Antibody mutations against an IclR-ED domain-containing protein from Halobellus sp. Atlit-38R

Target sequence: MHCTAVGKAMLAHMREDHVEKVIDEEGMPQKTQNTITDRETLYEELAEIRETDIAIDREEFGEGLRCIATPIVKSNSTVLGSISVSAPTTRMKNNEFEEETKESLREAANVVELNIRNY

Starting Fv, with each chain numbered sequentially: VH: QVQLQQPGAELVKPGASVKLSCKASGYTIQHSYMNWVKQRPGQGLEWIGNIFGIFNLIHYNEKFKNKATLTVDTSSSTAYMQLSSLTSDDSAVYYCANKKRSKFYWGQGTLVTVSA VL: DIVMTQAAPSVPVTPGESVSISCRSSKSLEVGEGNYDLYWFLQRPGQSPQLLIYRGSIRFSGVPDRFSGSGSGTAFTLRISRVEAEDVGVYYCLQGYDYPKTFGAGTKLELK

Modelled complex:
Amino acid sequence: MHCTAVGKAMLAHMREDHVEKVIDEEGMPQKTQNTITDRETLYEELAEIRETDIAIDREEFGEGLRCIATPIVKSNSTVLGSISVSAPTTRMKNNEFEEETKESLREAANVVELNIRNY
Amino acid sequence: QVQLQQPGAELVKPGASVKLSCKASGYTIQHSYMNWVKQRPGQGLEWIGNIFGIFNLIHYNEKFKNKATLTVDTSSSTAYMQLSSLTSDDSAVYYCANKKRSKFYWGQGTLVTVSA
Amino acid sequence: DIVMTQAAPSVPVTPGESVSISCRSSKSLEVGEGNYDLYWFLQRPGQSPQLLIYRGSIRFSGVPDRFSGSGSGTAFTLRISRVEAEDVGVYYCLQGYDYPKTFGAGTKLELK
Repeated sequence: MHCTAVGKAMLAHMREDHVEKVIDEEGMPQKTQNTITDRETLYEELAEIRETDIAIDREEFGEGLRCIATPIVKSNSTVLGSISVSAPTTRMKNNEFEEETKESLREAANVVELNIRNY
Repeated sequence: QVQLQQPGAELVKPGASVKLSCKASGYTIQHSYMNWVKQRPGQGLEWIGNIFGIFNLIHYNEKFKNKATLTVDTSSSTAYMQLSSLTSDDSAVYYCANKKRSKFYWGQGTLVTVSA
Repeated sequence: DIVMTQAAPSVPVTPGESVSISCRSSKSLEVGEGNYDLYWFLQRPGQSPQLLIYRGSIRFSGVPDRFSGSGSGTAFTLRISRVEAEDVGVYYCLQGYDYPKTFGAGTKLELK
């Protein structure tokens, strides 16, 4: 969970004690040179995601790939999952593409959250 | 650019308390660990503890657990360390040091002098 | 607590010489392949510490390439080639691997 956009998006909305349990059970294995492998750096990333609702995997899980994800959060702040877009790094470096993707993901998450809220 | 501003000096009496400030600019203070470090005159560096504001994660070196209290005020972008029940052993330079993306950025330090 | 040992309290040096400063930890500091939660700082007289090396071997921005960090596991070395007068001061290692974070006692670099 520590090295994927989907995983980080979900962790950012978990309670700290739950995050620690996930880390203790799964560890933080290195997948690439960009993988976050220490707790303090992970919490810095999760803090940014909590403020922006956007998680980015910049070749942390696999070389040559980037992912952008946003969490799906129930009204009581319970994270239910996330939605994401993955693409080769060369396409993701386009600033307009990245920003359009972030906006689209946020809109999609809002629609899902509204539907969940009524049940 | 991370910049940390600390007052240069504090003169305090034994038994009193002092609240040291560390004002941050160039980043969001609650989104990273703020560390505090003690250095007695002519001596080495000693880690006191750190605080991560947004998660309210606070860690103390056991030696300082009953001496130091760490807080962060996000509205003023300022980290604080309160030192209580001051004695001459507390006379030292106290640094704040921000850790961000595995890099440390240091304040200039506050010289605390405890004198009768 | 992780004990950080800098065995030499001071090292006298002539300008232009190369020197090495050692730091040993009581526990492995590895946090990923080729990455160690170890830092090197220089404190010049009358100044606050400044970061030289992080992750065991990566130079901080603006640090001259005559400074290099190496080592692995529990044994680390800071090497300074062609020492200059501005390199005078006390060098500290720090581990960030476990709480409490701990510094070595420091190694003072002095010009003859």

All structures and binding outcomes here are computed predictions, not experimental measurements.

1. How do heavy I54L and F55L compare with the starting design, the first baseline? Prediction: the candidate is a poorer predicted binder. In CDR-H2, heavy I54 rests against target E51, while heavy F55 covers target Y43, L46, A47 and R50. Leucine may cover that helical patch less well than a ring, but the candidate has no reliable pose and neither mutation is isolated.

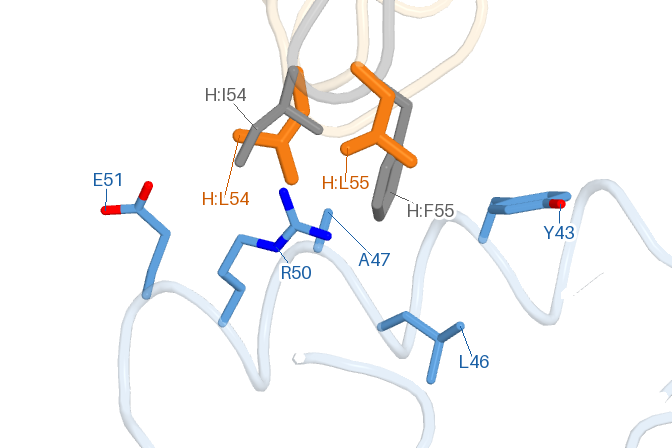
Heavy I54L and F55L overlaid on the baseline pose near target Y43, L46, A47, R50 and E51, with old side chains gray, new ones orange and target residues blue. Here and below, any dashes link polar atoms that lie close in one sampled model; some don't hold up in repeat predictions, and the text doesn't count them.

2. What follows from heavy R101I with light Y99G? Prediction: the calculation strongly disfavors the pair. In the baseline, heavy R101 makes a backbone hydrogen bond with target E44, and light Y99 hydrogen-bonds to target E40. No dependable pose emerges. Losing the tyrosine hydroxyl, or a positive charge beside an acidic surface, could be responsible.

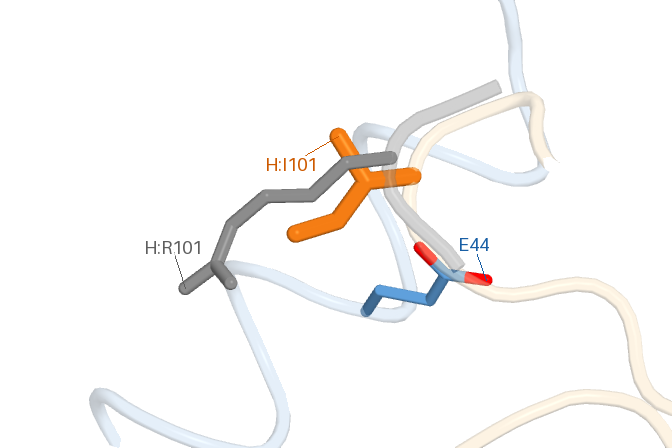
Heavy R101I beside target E44.

3. What does heavy Y33R do in CDR-H1? Prediction: it gives a much poorer predicted binder. The tyrosine lies against target E40, and with arginine the antibody cannot be placed confidently. Although arginine complements glutamate in charge, this position seems to need the ring's shape.

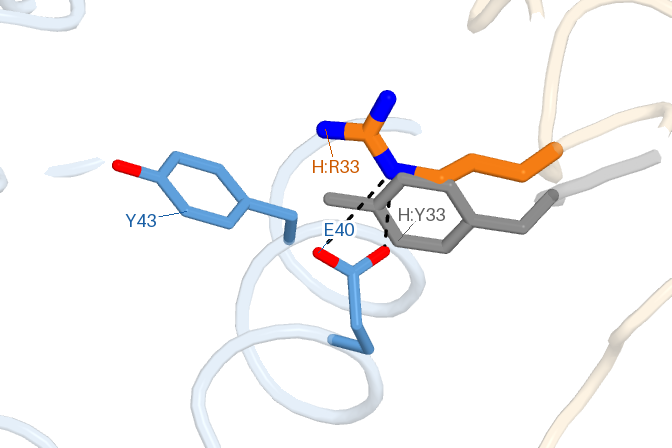
Heavy Y33R near target E40 and Y43.

4. How does heavy Y33T fare alongside light Y99H? Prediction: this candidate is heavily disfavored by the calculation. Both tyrosines meet target E40, the heavy one by packing and the light one by hydrogen bonding. The shorter replacements may fail to reach it, though the pose is too uncertain to tell.

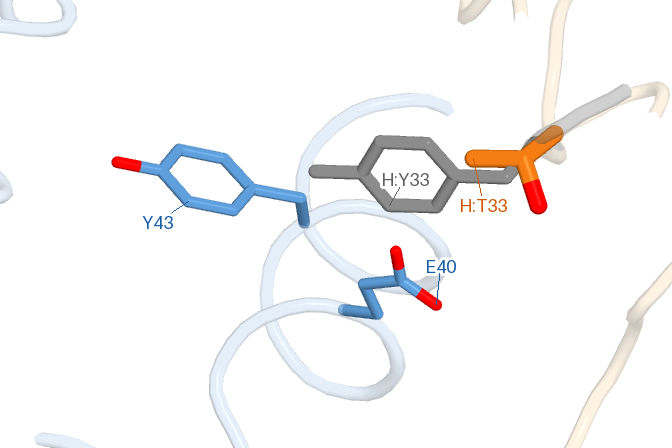
Heavy Y33T near target E40 and Y43.

5. What is the effect of heavy S32L? Prediction: the calculation is essentially indifferent. Serine only grazes target E44, and leucine finds no consistent partner. Elsewhere, heavy Y33 packs against target E44, and heavy K100 and R101 form salt bridges with target E48 and E45, respectively, without net benefit.

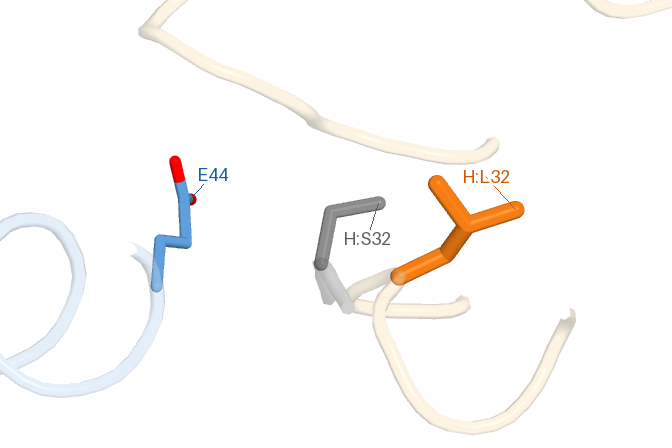
Heavy S32L beside target E44.

6. Where do light G32D and E33Y leave the design? Prediction: it becomes a far poorer predicted binder, with no trustworthy pose. In CDR-L1, light G32 skims target Q30 and T37, and light E33 makes a backbone hydrogen bond with target Q30. Replacing a flexible glycine and adding a bulky ring may distort this loop contact.

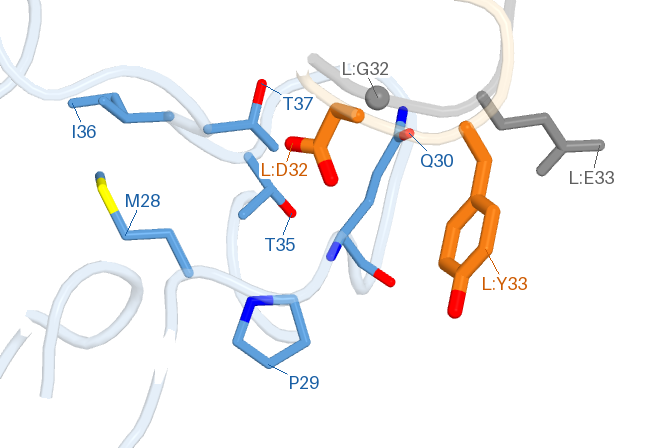
Light G32D and E33Y overlaid on the baseline pose near target Q30 and T37.

7. What happens with heavy K99L in CDR-H3? Prediction: the calculation sharply disfavors it. Lysine forms a salt bridge with target E40, which leucine cannot do, and the pose becomes unreliable. This single mutation suggests that the acidic patch needs a positive partner here.

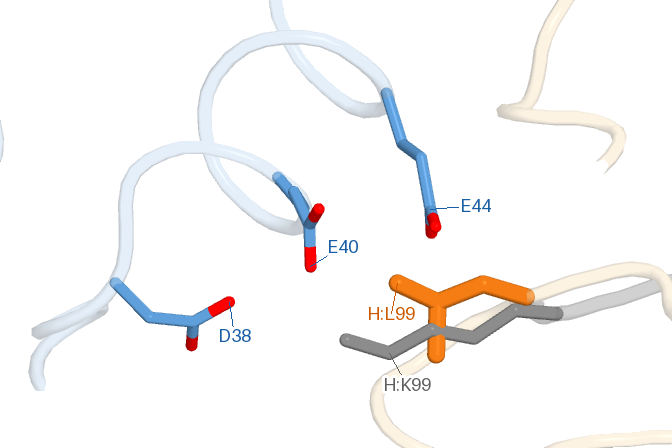
Heavy K99L near target D38, E40 and E44.

8. How does light V31L compare? Prediction: it is favored by the calculation and becomes the baseline. Valine's backbone hydrogen bond with target T37 gives way to leucine packing against target D38, which also gains a salt bridge from light R55. The longer side chain plausibly seats CDR-L1 better against this target loop.

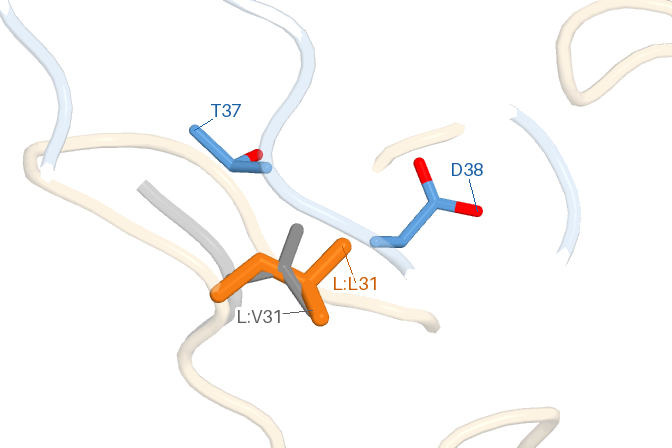
Light V31L near target T37 and D38.

9. What comes of heavy F55N with heavy R101N? Prediction: a much poorer predicted binder results. In the baseline, heavy F55 covers target Y43, L46, A47 and R50, while heavy R101 has its backbone bond with target E44 and a salt bridge with target E45. The asparagines supply neither hydrophobic bulk nor charge, and either loss might explain the unresolved pose.

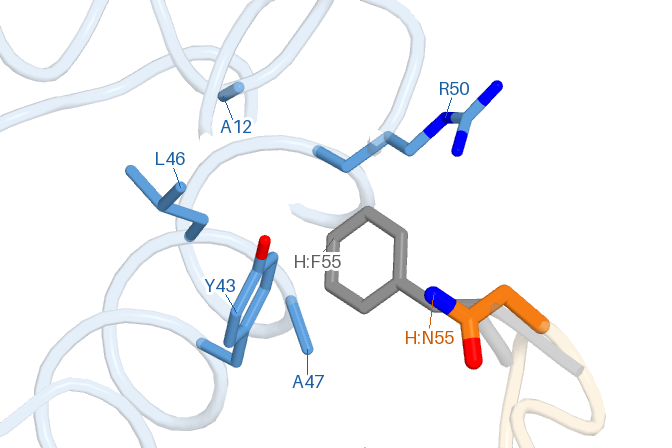
Heavy F55N overlaid on the baseline pose near target Y43, L46, A47 and R50.

10. What does heavy K100I change? Prediction: the candidate is about level with the baseline. Lysine's salt bridge with target E48 disappears, isoleucine merely brushes target E44, and light D37 comes near the likewise negative target D38. This salt bridge appears dispensable.

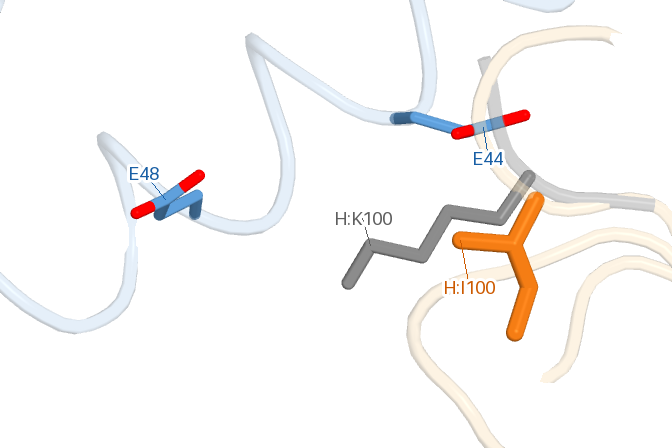
Heavy K100I near target E44 and E48.

11. How does heavy S32G fare? Prediction: it is neither favored nor disfavored. The faint contact with target E44 goes, and heavy Y33 packs there instead. Heavy H31 loses target A47, and light D37 approaches target D38. Since leucine is also tolerated, the serine probably contributes little.

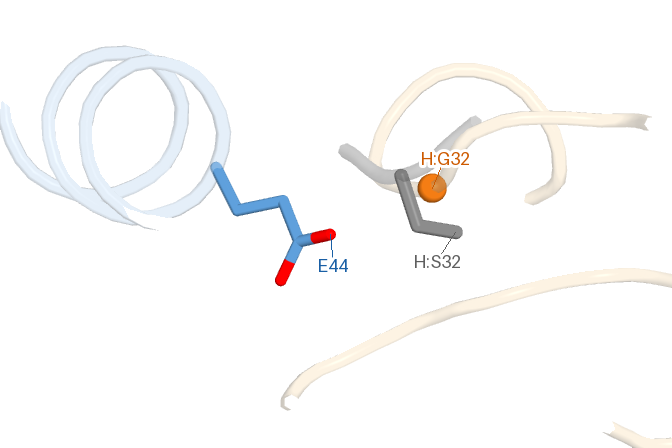
Heavy S32G beside target E44.

12. What do heavy T28N and K99R do together? Prediction: they yield a better predicted binder, and both enter the baseline. Where lysine pairs only with target E40, arginine packs against it, forms salt bridges with target D38, E40 and E44, and hydrogen-bonds to target T41. Heavy N28 grazes target E51, where threonine has no steady partner, and heavy I54 loses packing on target A47. Arginine's broad guanidinium group is the likelier cause, though it is not tested alone.

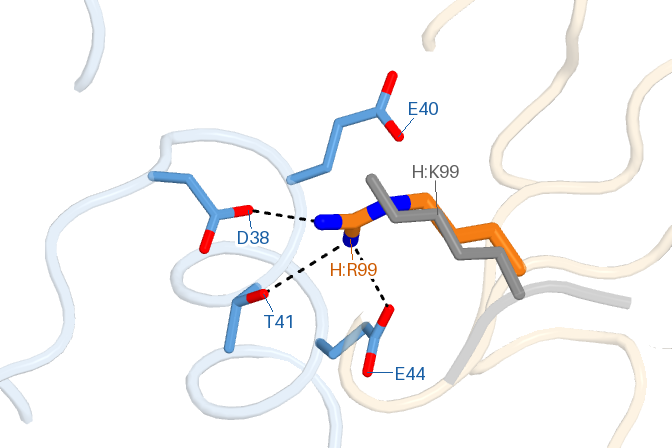
Heavy K99R near target D38, E40, T41 and E44.

13. What about heavy F52L with heavy I54M? Prediction: the calculation favors the pair, which is carried forward. Heavy F52 spans target Y43, E44 and A47, whereas leucine keeps only Y43. Methionine packs against target A47 and R50, which isoleucine hardly reaches. Heavy N28 now hydrogen-bonds to target E51, heavy H31 packs against target E48, and heavy Y33 takes up target Y43 as heavy F55 releases it. A smaller side chain near a longer, flexible one may let the loops settle along the helix.

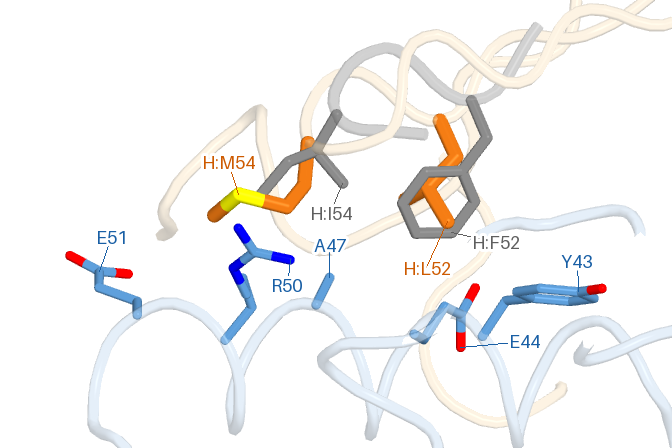
Heavy F52L and I54M near target Y43, E44, A47, R50 and E51.

14. What results from the reversions heavy N28T and light L31V? Prediction: the calculation sees little difference, so the baseline stays. Threonine loses the hydrogen bond to target E51, but heavy Q30 supplies one. Valine trades packing on target D38 for the backbone bond with target T37, and heavy Y33 gains a backbone bond with target E44. These exchanges may offset each other.

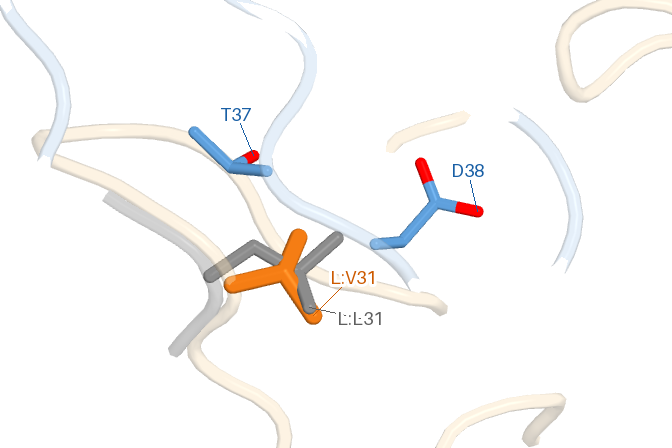
Light L31V near target T37 and D38.

15. How do heavy S32T and F55E compare? Prediction: the candidate is a far poorer predicted binder and adopts a different pose. Threonine loses serine's slight contact with target E44. Heavy F55 packs against target L46, A47 and R50, whereas glutamate ends up grazing distant target L114 and N115. A negative charge probably suits this greasy patch amid acidic residues badly, though threonine's share is unknown.

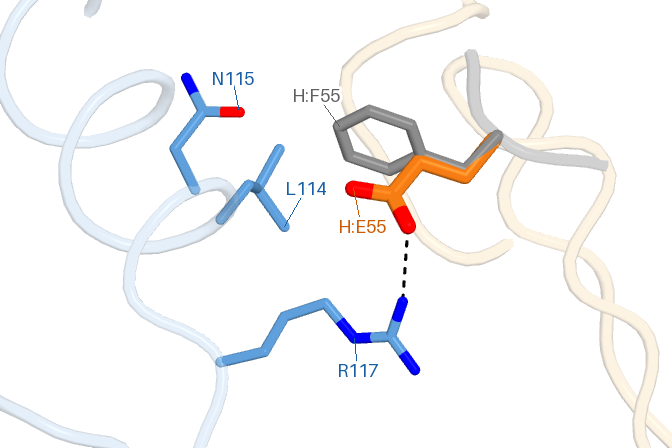
Heavy F55E near target L114, N115 and R117, with the old binder overlaid on the new pose.

16. What is the effect of heavy S32Q with heavy K100V? Prediction: the calculation strongly disfavors it, and no convincing pose is found. In the baseline, both residues only skim target E44, and heavy K100 also grazes target E48. Each position tolerates other single mutations, so the contacts do not explain this result.

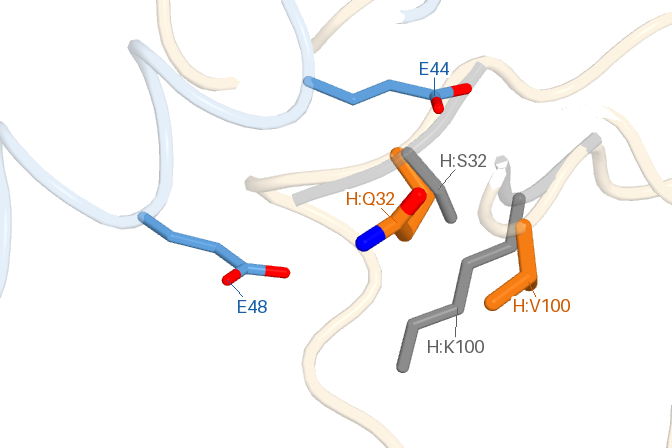
Heavy S32Q and K100V overlaid on the baseline pose near target E44 and E48.

The best design is candidate 13, carrying heavy T28N, F52L, I54M and K99R with light V31L. It is a far better predicted binder than the start, with moderate confidence in its modelled interface.

Final sequence: VH: QVQLQQPGAELVKPGASVKLSCKASGYNIQHSYMNWVKQRPGQGLEWIGNILGMFNLIHYNEKFKNKATLTVDTSSSTAYMQLSSLTSDDSAVYYCANRKRSKFYWGQGTLVTVSA VL: DIVMTQAAPSVPVTPGESVSISCRSSKSLELGEGNYDLYWFLQRPGQSPQLLIYRGSIRFSGVPDRFSGSGSGTAFTLRISRVEAEDVGVYYCLQGYDYPKTFGAGTKLELK

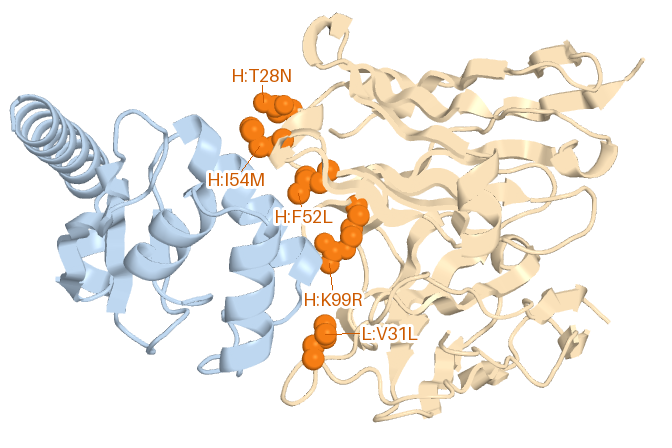
The whole final complex, with the target pale blue, the binder pale orange and side chains that differ from the start as orange spheres.

The predictions favor surrounding target E40 with positive charges and hydrogen-bond donors: heavy R99 and N50, and light Y99 and K101. Arginine at heavy 99 also reaches target D38, T41 and E44, and tyrosine at heavy 33 provides the neighboring packing. Along the helical face formed by target Y43, L46, A47 and R50, they favor hydrophobic side chains: heavy L52, M54, F55 and L57. At the edges, polar heavy N28 and H31 meet target E51, and light L31 meets target D38, although reverting heavy 28 and light 31 together costs little.

The calculation argues against removing the charge at heavy 99 or the tyrosine at heavy 33. Every candidate replacing heavy F55, heavy R101, light Y99 or light G32 and E33 is also disfavored, but that evidence comes only from paired mutations. Heavy 32 and 100 tolerate some single changes, with no predicted gain.